The chemical problem at this site is to satisfy two kinds of surface at once. The target, an SRPBCC domain-containing protein from Gammaproteobacteria, offers a loop with polar side chains and backbone hydrogen-bonding groups beside a largely nonpolar patch on its helices. Our binder is a 125-residue nanobody that meets both through its CDR2 and CDR3 loops. All structures and binding effects here are computed predictions, not experimental measurements.

Target sequence: MPSLNKPTLLLFALLCLNPVSANARVLEQSAAGFVIEIAAEADQPVAASYQQFLRVGEWWDGQHSWFGNADNFYIEPRAGGCFCEVDGDQQVQHMRVVYVEPNKEIRMLGGLGPLQMMAVHGAMSWTFTSGQDGQTLILHRYAVSGYHKDGLDKLAAIVDQVQSAQVERLVHRLANTSLKQADQ

Starting nanobody: EVQLVESGGGLVEAGGSLRLSCVASGLTFSRRPMAWFRQVPGQEREFVSHISADGSYTYYADSVKGRFTISRDNAKNAMYLQMNELKPDDTAVYYCAAGRYSWALPVLSDEYSFWGQGTQVTVSS

Predicted starting complex, target first:
């Protein structure tokens, strides 16, 4: 078995190094709001990573939903489009898409999920850039501002944790597709 | 009609243990995140613990981490709180709560639409 041509061992080592976790951080927080940023690497080119991001129902955790099923989620990648969840007659717009540069960036406004019922504004971005090895560098930011009687800073860590879990699911999905293709 | 019924409260000496139960009816229990809150008279309700609808996510207040364990049995429509190493500061009425949607922000009481009547826990020194 050639040492350089032990692709199973190399692929397992690359998988462990590349898609281990998103690097998440609360950049700012106060009673009036917070900013989180999550950086991750995905083992796919930007075009594939962006298209998989848009198929949100394939990777979003249904436990972080209003209606309990990830298949209910969709993204319309256009200004004025919806990041929405629909189950029969029940529907929610989680965020409004306000900017799209295909394969590069999508921006959304709103209070995602439970934040929607609060007196807050939110601004979210997802950026996709090529790394030197043909992978995708994903940067996810979410800024929330407004009012809550107990202060918005108490929510920052929970929102960071939930958003980090979603980014990890996207990265894991992309890494599994890469490993499957490499093993064939 | 939705009902959440707590049981298992009582008097216990400091350092002791209690197990609270909450049995739900009138809702689809397996689709609801669940929580425990507690209240001392004259104070606001305090978050204790939260468990997601399928049990895969749990959250604890800092004051109870490592001592309390939340669990659920969706086949029995029941949620539990195992309370170990009890302290006098744990004395309160403990409430079972259920979310309106499949997800609720754990620490916020306004995220829970259904509440039990409460069970008294008293920890003596």
């Amino acid at each position: 078995m050639p040492s350089l041509n032990k692709p199973t061992l190399l692929l397992f080592a690359l998988l462990c190094l590349n898609p281990v976790s998103a690097n998440a951080r609360v950049l700012e927080q106060s009673a009036a709001g917070f900013v989180i940023e999550i950086a991750a690497e995905a083992d796919q080119p930007v075009a594939a990573s962006y298209q998989q991001f848009l198929r949100v129902g394939e990777w979003w955790d249904g436990q972080h939903s209003w209606f309990g099923n990830a298949d209910n989620f969709y993204i319309e990648p256009r200004a004025g489009g919806c990041f929405c969840e629909v189950d029969g007659d029940q529907q929610v717009q989680h965020m409004r898409v306000v900017y799209v540069e295909p394969n590069k960036e999508i921006r959304m406004l709103g209070g995602l999920g439970p934040l929607q019922m609060m007196a807050v504004h939110g601004a979210m971005s997802w950026t996709f850039t090529s790394g030197q090895d043909g992978q995708t560098l994903i940067l996810h930011r979410y800024a929330v501002s407004g009012y809550h009687k107990d202060g918005l800073d108490k929510l920052a860590a929970i929102v960071d944790q939930v958003q980090s879990a979603q980014v990890e699911r996207l990265v894991h999905r992309l890494a599994n597709t890469s490993l499957k293709q490499a093993d064939q | 009609e939705v009902q959440l019924v707590e049981s298992g409260g009582g008097l216990v000496e400091a350092g002791g243990s209690l197990r609270l139960s909450c049995v739900a009816s009138g809702l689809t229990f397996s689709r609801r995140p669940m929580a425990w809150f507690r209240q001392v008279p004259g104070q606001e309700r305090e978050f204790v613990s939260h468990i997601s609808a399928d049990g895969s996510y749990t959250y604890y207040a800092d004051s109870v981490k490592g001592r309390f364990t939340i669990s659920r049995d969706n086949a029995k429509n029941a949620m539990y709180l195992q309370m170990n190493e009890l302290k006098p500061d744990d004395t309160a009425v403990y409430y079972c709560a259920a979310g309106r949607y499949s997800w609720a922000l754990p620490v916020l009481s306004d995220e829970y639409s259904f509440w039990g009547q409460g069970t008294q826990v008293t920890v003596s020194s």

Numbering is sequential along each chain, not by an antibody scheme. Substitutions are always in the binder, and each mutant is built on the running best, initially the starting nanobody.

We begin with p.Arg32His + p.Ser102Pro. Arg32 in CDR1 has no steady contact, while Ser102 in CDR3 shares a backbone hydrogen bond with target Trp66. This mutant is predicted to bind about as well as the running best and is not kept. His32 stays idle and Pro102 packs against Trp66, perhaps offsetting the lost bond.

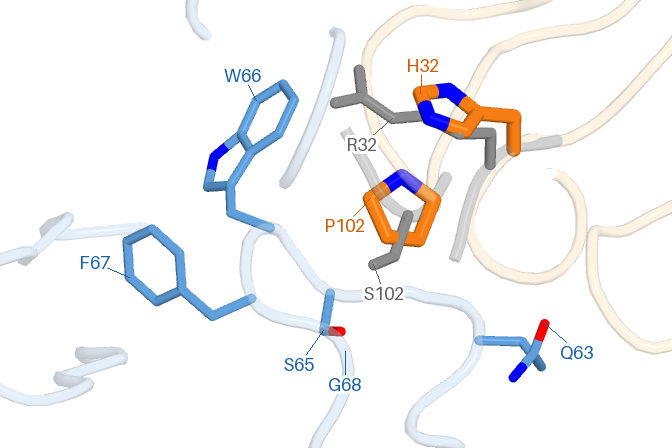
Positions of p.Arg32His + p.Ser102Pro, with target Ser65 and Trp66; close-ups show old side chains gray, new ones orange and target residues blue. In every panel, a dashed line is a polar contact in that particular model; only those that persist from model to model count as bonds in the text.

In p.Tyr101Arg + p.Ser102Pro, both original CDR3 residues touch target Trp66. With this pair introduced, predicted binding weakens. No reliable pose emerges. Since the proline was tolerated before, suspicion falls on losing the tyrosine ring in this setting.

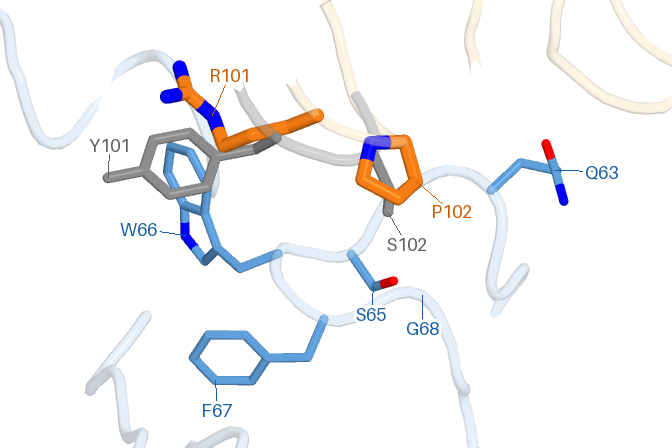
p.Tyr101Arg + p.Ser102Pro with target Gln63, Ser65 and Trp66.

Next, p.Leu105His + p.Leu108His replaces CDR3 leucines resting on target Pro114 and Leu155, respectively. The mutant is expected to fall far short of the running best. Its placement is uncertain, but polar imidazoles plausibly suit this greasy patch poorly.

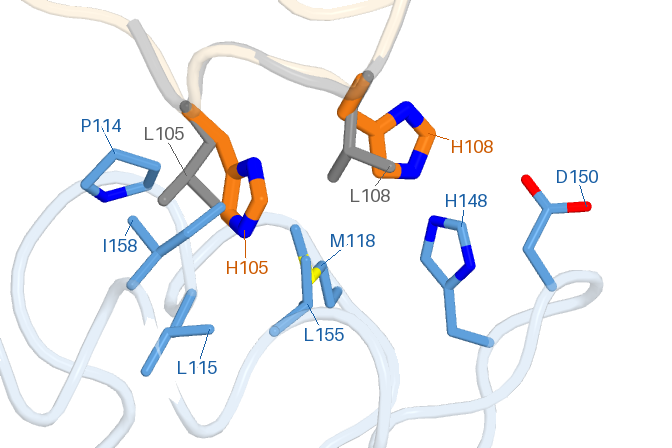
p.Leu105His + p.Leu108His, overlaid on the earlier pose, with target Pro114 and Leu155.

In p.Ser56Ala + p.Leu105Ile, the CDR2 serine grazes target Gln63 and the leucine lies on target Pro114. The mutant loses predicted affinity. Without a dependable pose, we can only suspect that side-chain branching matters at 105.

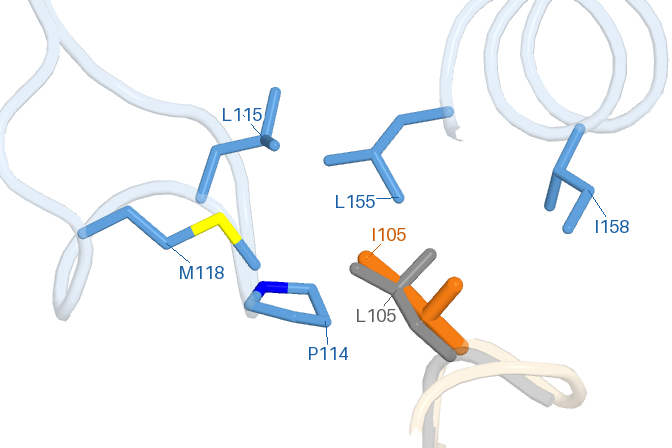
p.Leu105Ile with target Pro114, Leu115 and Met118.

Consider p.Tyr101Ile + p.Trp103Tyr. Tyr101 touches target Trp66; Trp103, in CDR3, packs against target His64, Pro114 and Val162 and bonds backbone to backbone with target Ser65. The changes are predicted to leave the binder far less able to bind. The pose is unresolved, but tyrosine may be too small to replace the indole.

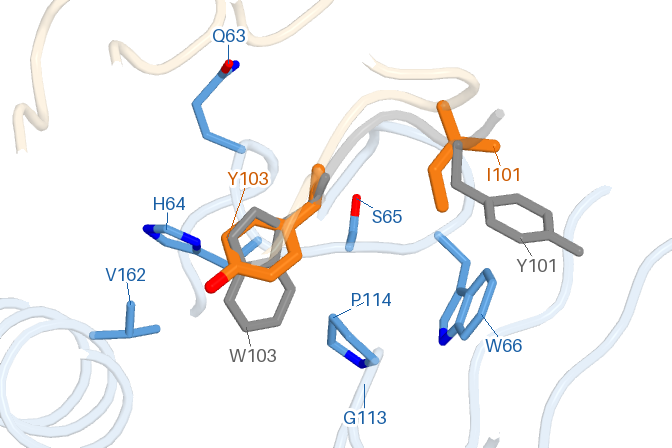
p.Tyr101Ile + p.Trp103Tyr with target His64, Trp66 and Pro114.

The pair p.Ala53Thr + p.Trp103Thr alters the same tryptophan and a CDR2 alanine that brushes target Gln63. Computed binding weakens, and no trustworthy pose results. Threonine presumably leaves much of the indole's space empty.

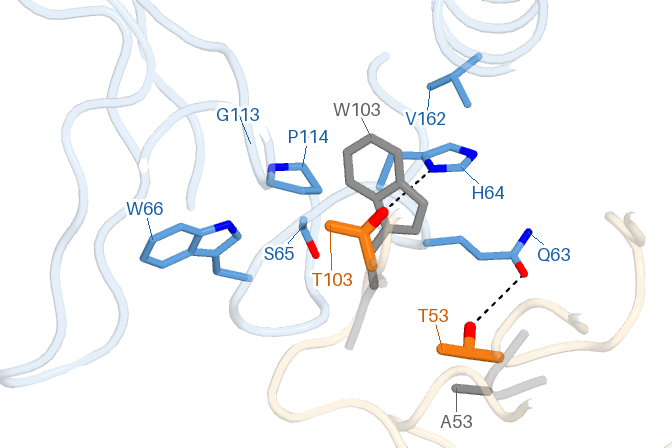
p.Ala53Thr + p.Trp103Thr with target Gln63, His64 and Pro114.

In p.Ser102Leu + p.Ser109Ala, Ser102 holds the backbone bond to target Trp66, while Ser109 in CDR3 has no lasting contact. This mutant is predicted to outbind the running best by a wide margin, and replaces it. Leu102 packs on target Gln63, Ala109 remains free, and binder Leu108 gains target His148. Added packing or a better-seated loop could be responsible.

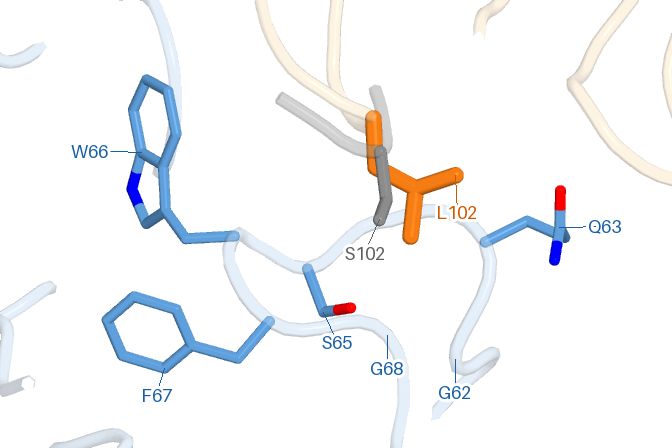
p.Ser102Leu with target Gln63, Ser65 and Trp66.

Now take p.Tyr57Phe + p.Pro106Tyr. Tyr57 in CDR2 lies against target His64, Gln161 and Val162, and Pro106 in CDR3 against target Ile158. The mutant gains predicted affinity and becomes the running best. Phe57 adds Ile158, Tyr106 packs on Ile158 and His64 while hydrogen-bonding to the latter, and binder Leu105 reaches target Leu115 and Met118. Tyrosine seems suited to bridging polar loop and nonpolar helix, though the substitutions share the credit.

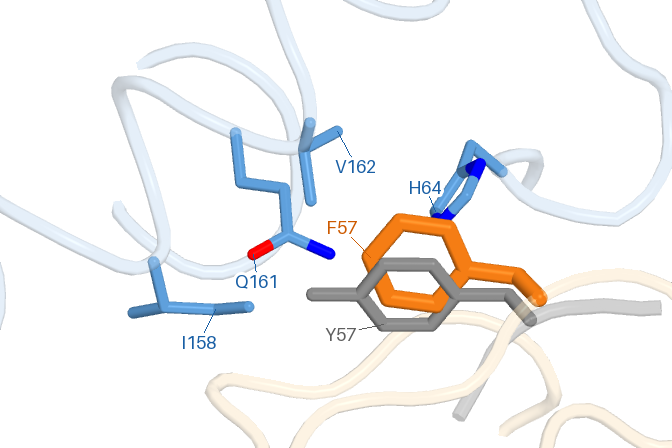
p.Tyr57Phe with target His64, Ile158, Gln161 and Val162.

In p.Ala104Pro + p.Val107Phe, the CDR3 alanine skims target Pro114 and the valine packs on target Ile158. The resulting binder is predicted to be much less able to bind. Phe107 adds target Lys154 and Leu155, but binder Phe57, Leu105 and Tyr106 all lose packing. The bulky ring or the rigid proline may displace its neighbors.

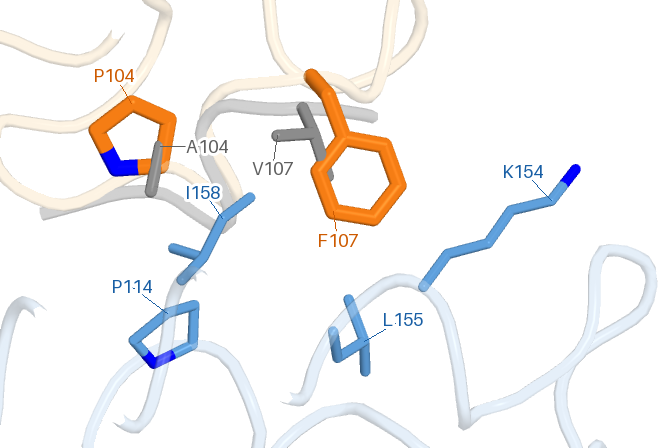
p.Ala104Pro + p.Val107Phe with target Pro114, Lys154, Leu155 and Ile158.

The double reversion p.Leu102Ser + p.Tyr106Pro removes the leucine on target Gln63 and the tyrosine on target His64 and Ile158. Predicted binding weakens greatly. Ser102 hydrogen-bonds to the backbone of target Ser65 and Trp66, and Pro106 touches only Ile158. Binder Leu105 and Val107 also lose packing, which the serine's bonds apparently cannot repay.

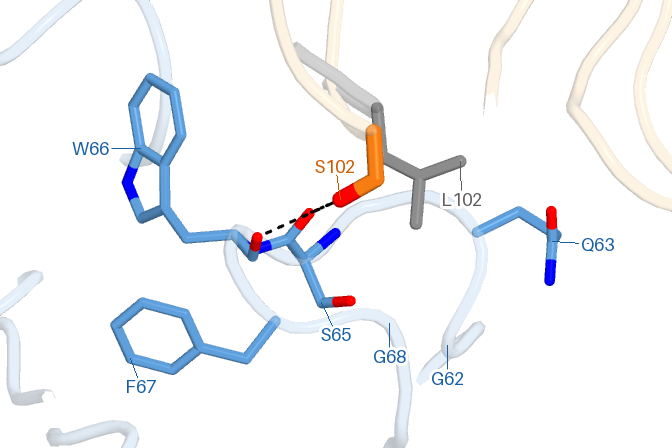
p.Leu102Ser with target Gln63, Ser65 and Trp66.

With p.Tyr59Ile + p.Tyr106Trp, we change that same Tyr106 and a CDR2 tyrosine lying along target Ala157, Ile158 and Gln161. The mutant is expected to underperform the running best. Ile59 misses Ala157, and Trp106 finds no steady partner, perhaps because it is too large and lacks the hydroxyl.

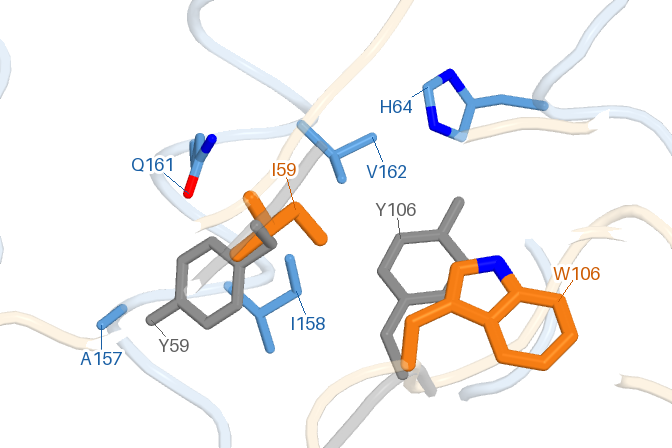
p.Tyr59Ile + p.Tyr106Trp with target His64, Ala157 and Ile158.

In p.Tyr101Arg + p.Val107Ile, the original residues rest on target Trp66 and Ile158, respectively. The mutant gains computed affinity and is carried forward. Ile107 spans target Leu155 and Ile158, while Arg101 only grazes target Trp66 and Met117; binder Phe57 and Leu105 shed some packing. The extra carbon at 107 plausibly helps. Arg101 appeared earlier in a weaker mutant, so its effect may depend on context.

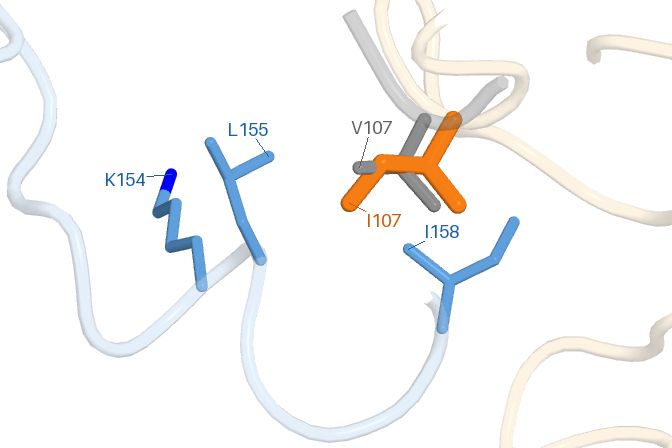
p.Val107Ile with target Lys154, Leu155 and Ile158.

Next is p.Thr58Glu + p.Ile107Met. Thr58 in CDR2 hydrogen-bonds through its backbone to target Gln161, and Ile107 covers target Leu155 and Ile158. The pair is predicted to leave the binder far less able to bind. The backbone bond survives, but Met107 loses Leu155 and binder Tyr59 loses target Ala157. Flexible methionine may fit less snugly, or the new charge may be unwelcome.

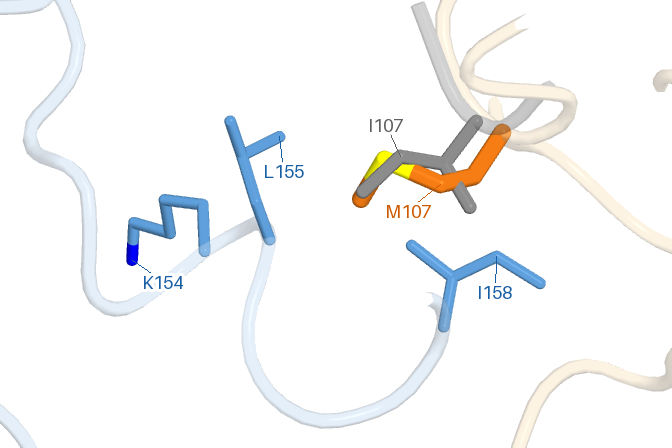
p.Ile107Met with target Leu155 and Ile158.

When p.Thr58Val + p.Ile107Leu replaces the same two residues, modelled binding weakens. Again the backbone bond persists and position 107 loses target Leu155. Leucine is an isomer of isoleucine, which points to shape, although Val58 may contribute.

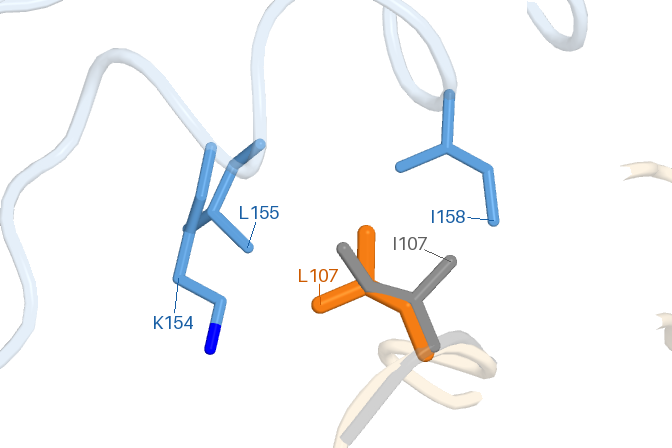
p.Ile107Leu with target Leu155 and Ile158.

Consider p.Phe57Glu + p.Trp103Ser. Phe57 contacts target His64, Gln161, Val162 and Ala165. Trp103 now sits in a pocket of target Trp60, His64, Ser65, Trp66, His94, Leu112, Gly113 and Pro114. The mutant is predicted to trail the running best by a long way. It has no credible pose, probably because polar side chains cannot replace these rings' nonpolar surface.

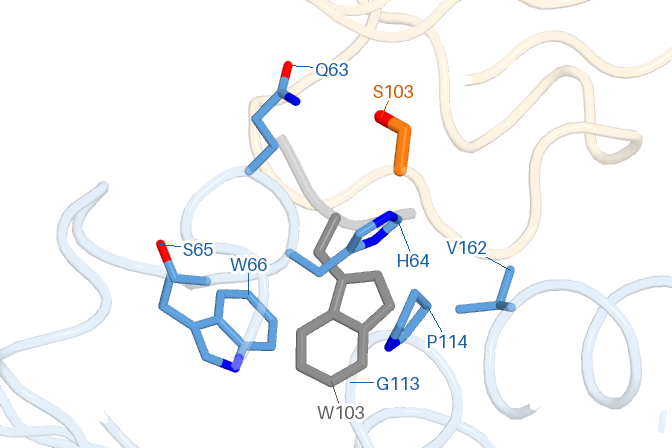
p.Phe57Glu + p.Trp103Ser's position 103 change, with target His64, Trp66 and Pro114.

In p.Leu102Ile + p.Ala104Gly, Leu102 now only brushes the target loop around Gln63, and Ala104 skims target Pro114. The mutant loses predicted affinity. Ile102 packs on Gln63 and binder Phe57 regains target Ile158, but binder Ile107 loses it. Glycine may loosen CDR3.

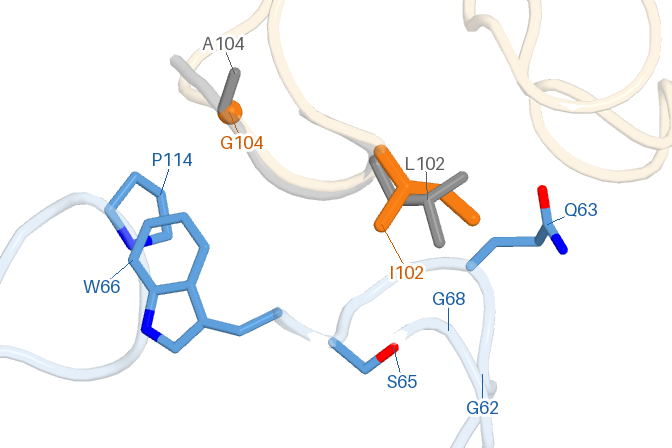
p.Leu102Ile + p.Ala104Gly with target Gln63 and Pro114.

For p.Leu105Asp + p.Leu108Ile, both leucines lie on target Leu155, and Leu105 also on target Pro114. The binder is predicted to become much less able to bind. Asp105 shifts to target Met118 and Ile108 to target His148, both leaving Leu155. Stripping water from a carboxylate beside nonpolar residues is probably costly.

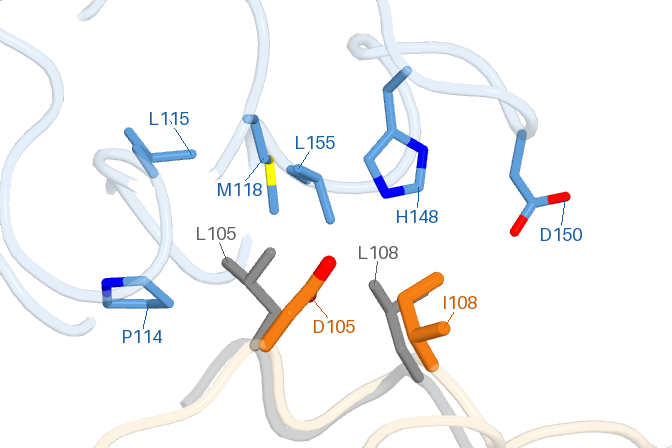
p.Leu105Asp + p.Leu108Ile with target Pro114, Met118, His148 and Leu155.

In p.Asp54Tyr + p.Arg101Gly, the CDR2 aspartate packs on target Gln63, bonds to it through the backbone, and sits near the like charge of target Asp61. Arg101 grazes target Trp66 and Met117. Predicted binding weakens sharply. Tyr54 keeps the Gln63 contacts without the repulsion, and binder Ser52 and Ser56 add hydrogen bonds there, yet Gly101 touches nothing steadily and binder Ile107 loses target Ile158. These mixed changes do not explain so large a loss.

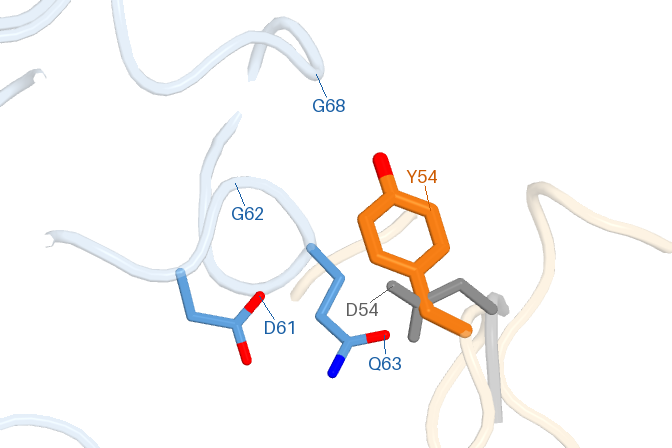
p.Asp54Tyr with target Asp61 and Gln63.

The best design overall is therefore p.Tyr57Phe + p.Tyr101Arg + p.Ser102Leu + p.Pro106Tyr + p.Val107Ile + p.Ser109Ala. It is predicted to bind far better than the start, with a confidently modelled interface.

Final nanobody: EVQLVESGGGLVEAGGSLRLSCVASGLTFSRRPMAWFRQVPGQEREFVSHISADGSFTYYADSVKGRFTISRDNAKNAMYLQMNELKPDDTAVYYCAAGRRLWALYILADEYSFWGQGTQVTVSS

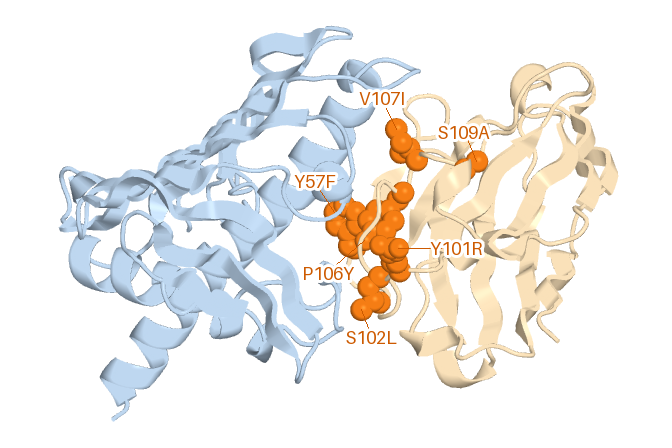
The final complex, with target pale blue, binder pale orange and side chains that differ from the start as orange spheres.

What does this target want? Bearing in mind that substitutions came in pairs, the predictions favor Trp103 in the pocket between target His64, Trp66 and Pro114, with Leu105, Ile107 and Leu108 covering the nonpolar patch around target Leu155 and Ile158. They favor aromatic rings at binder 57 and 59 along the helix bearing target Gln161, and Tyr106 bridging to target His64. CDR2 supplies backbone hydrogen bonds to target Gln63 and Gln161, and the binder's Leu102 and Ala109 are worth keeping together.

The predictions disfavor shrinking Trp103, placing polar or charged groups at 105, and putting proline or glycine at 104. Even similar nonpolar side chains accompany losses at 105, 107 and 108, so a design should match the shape of this surface as well as its hydrophobicity.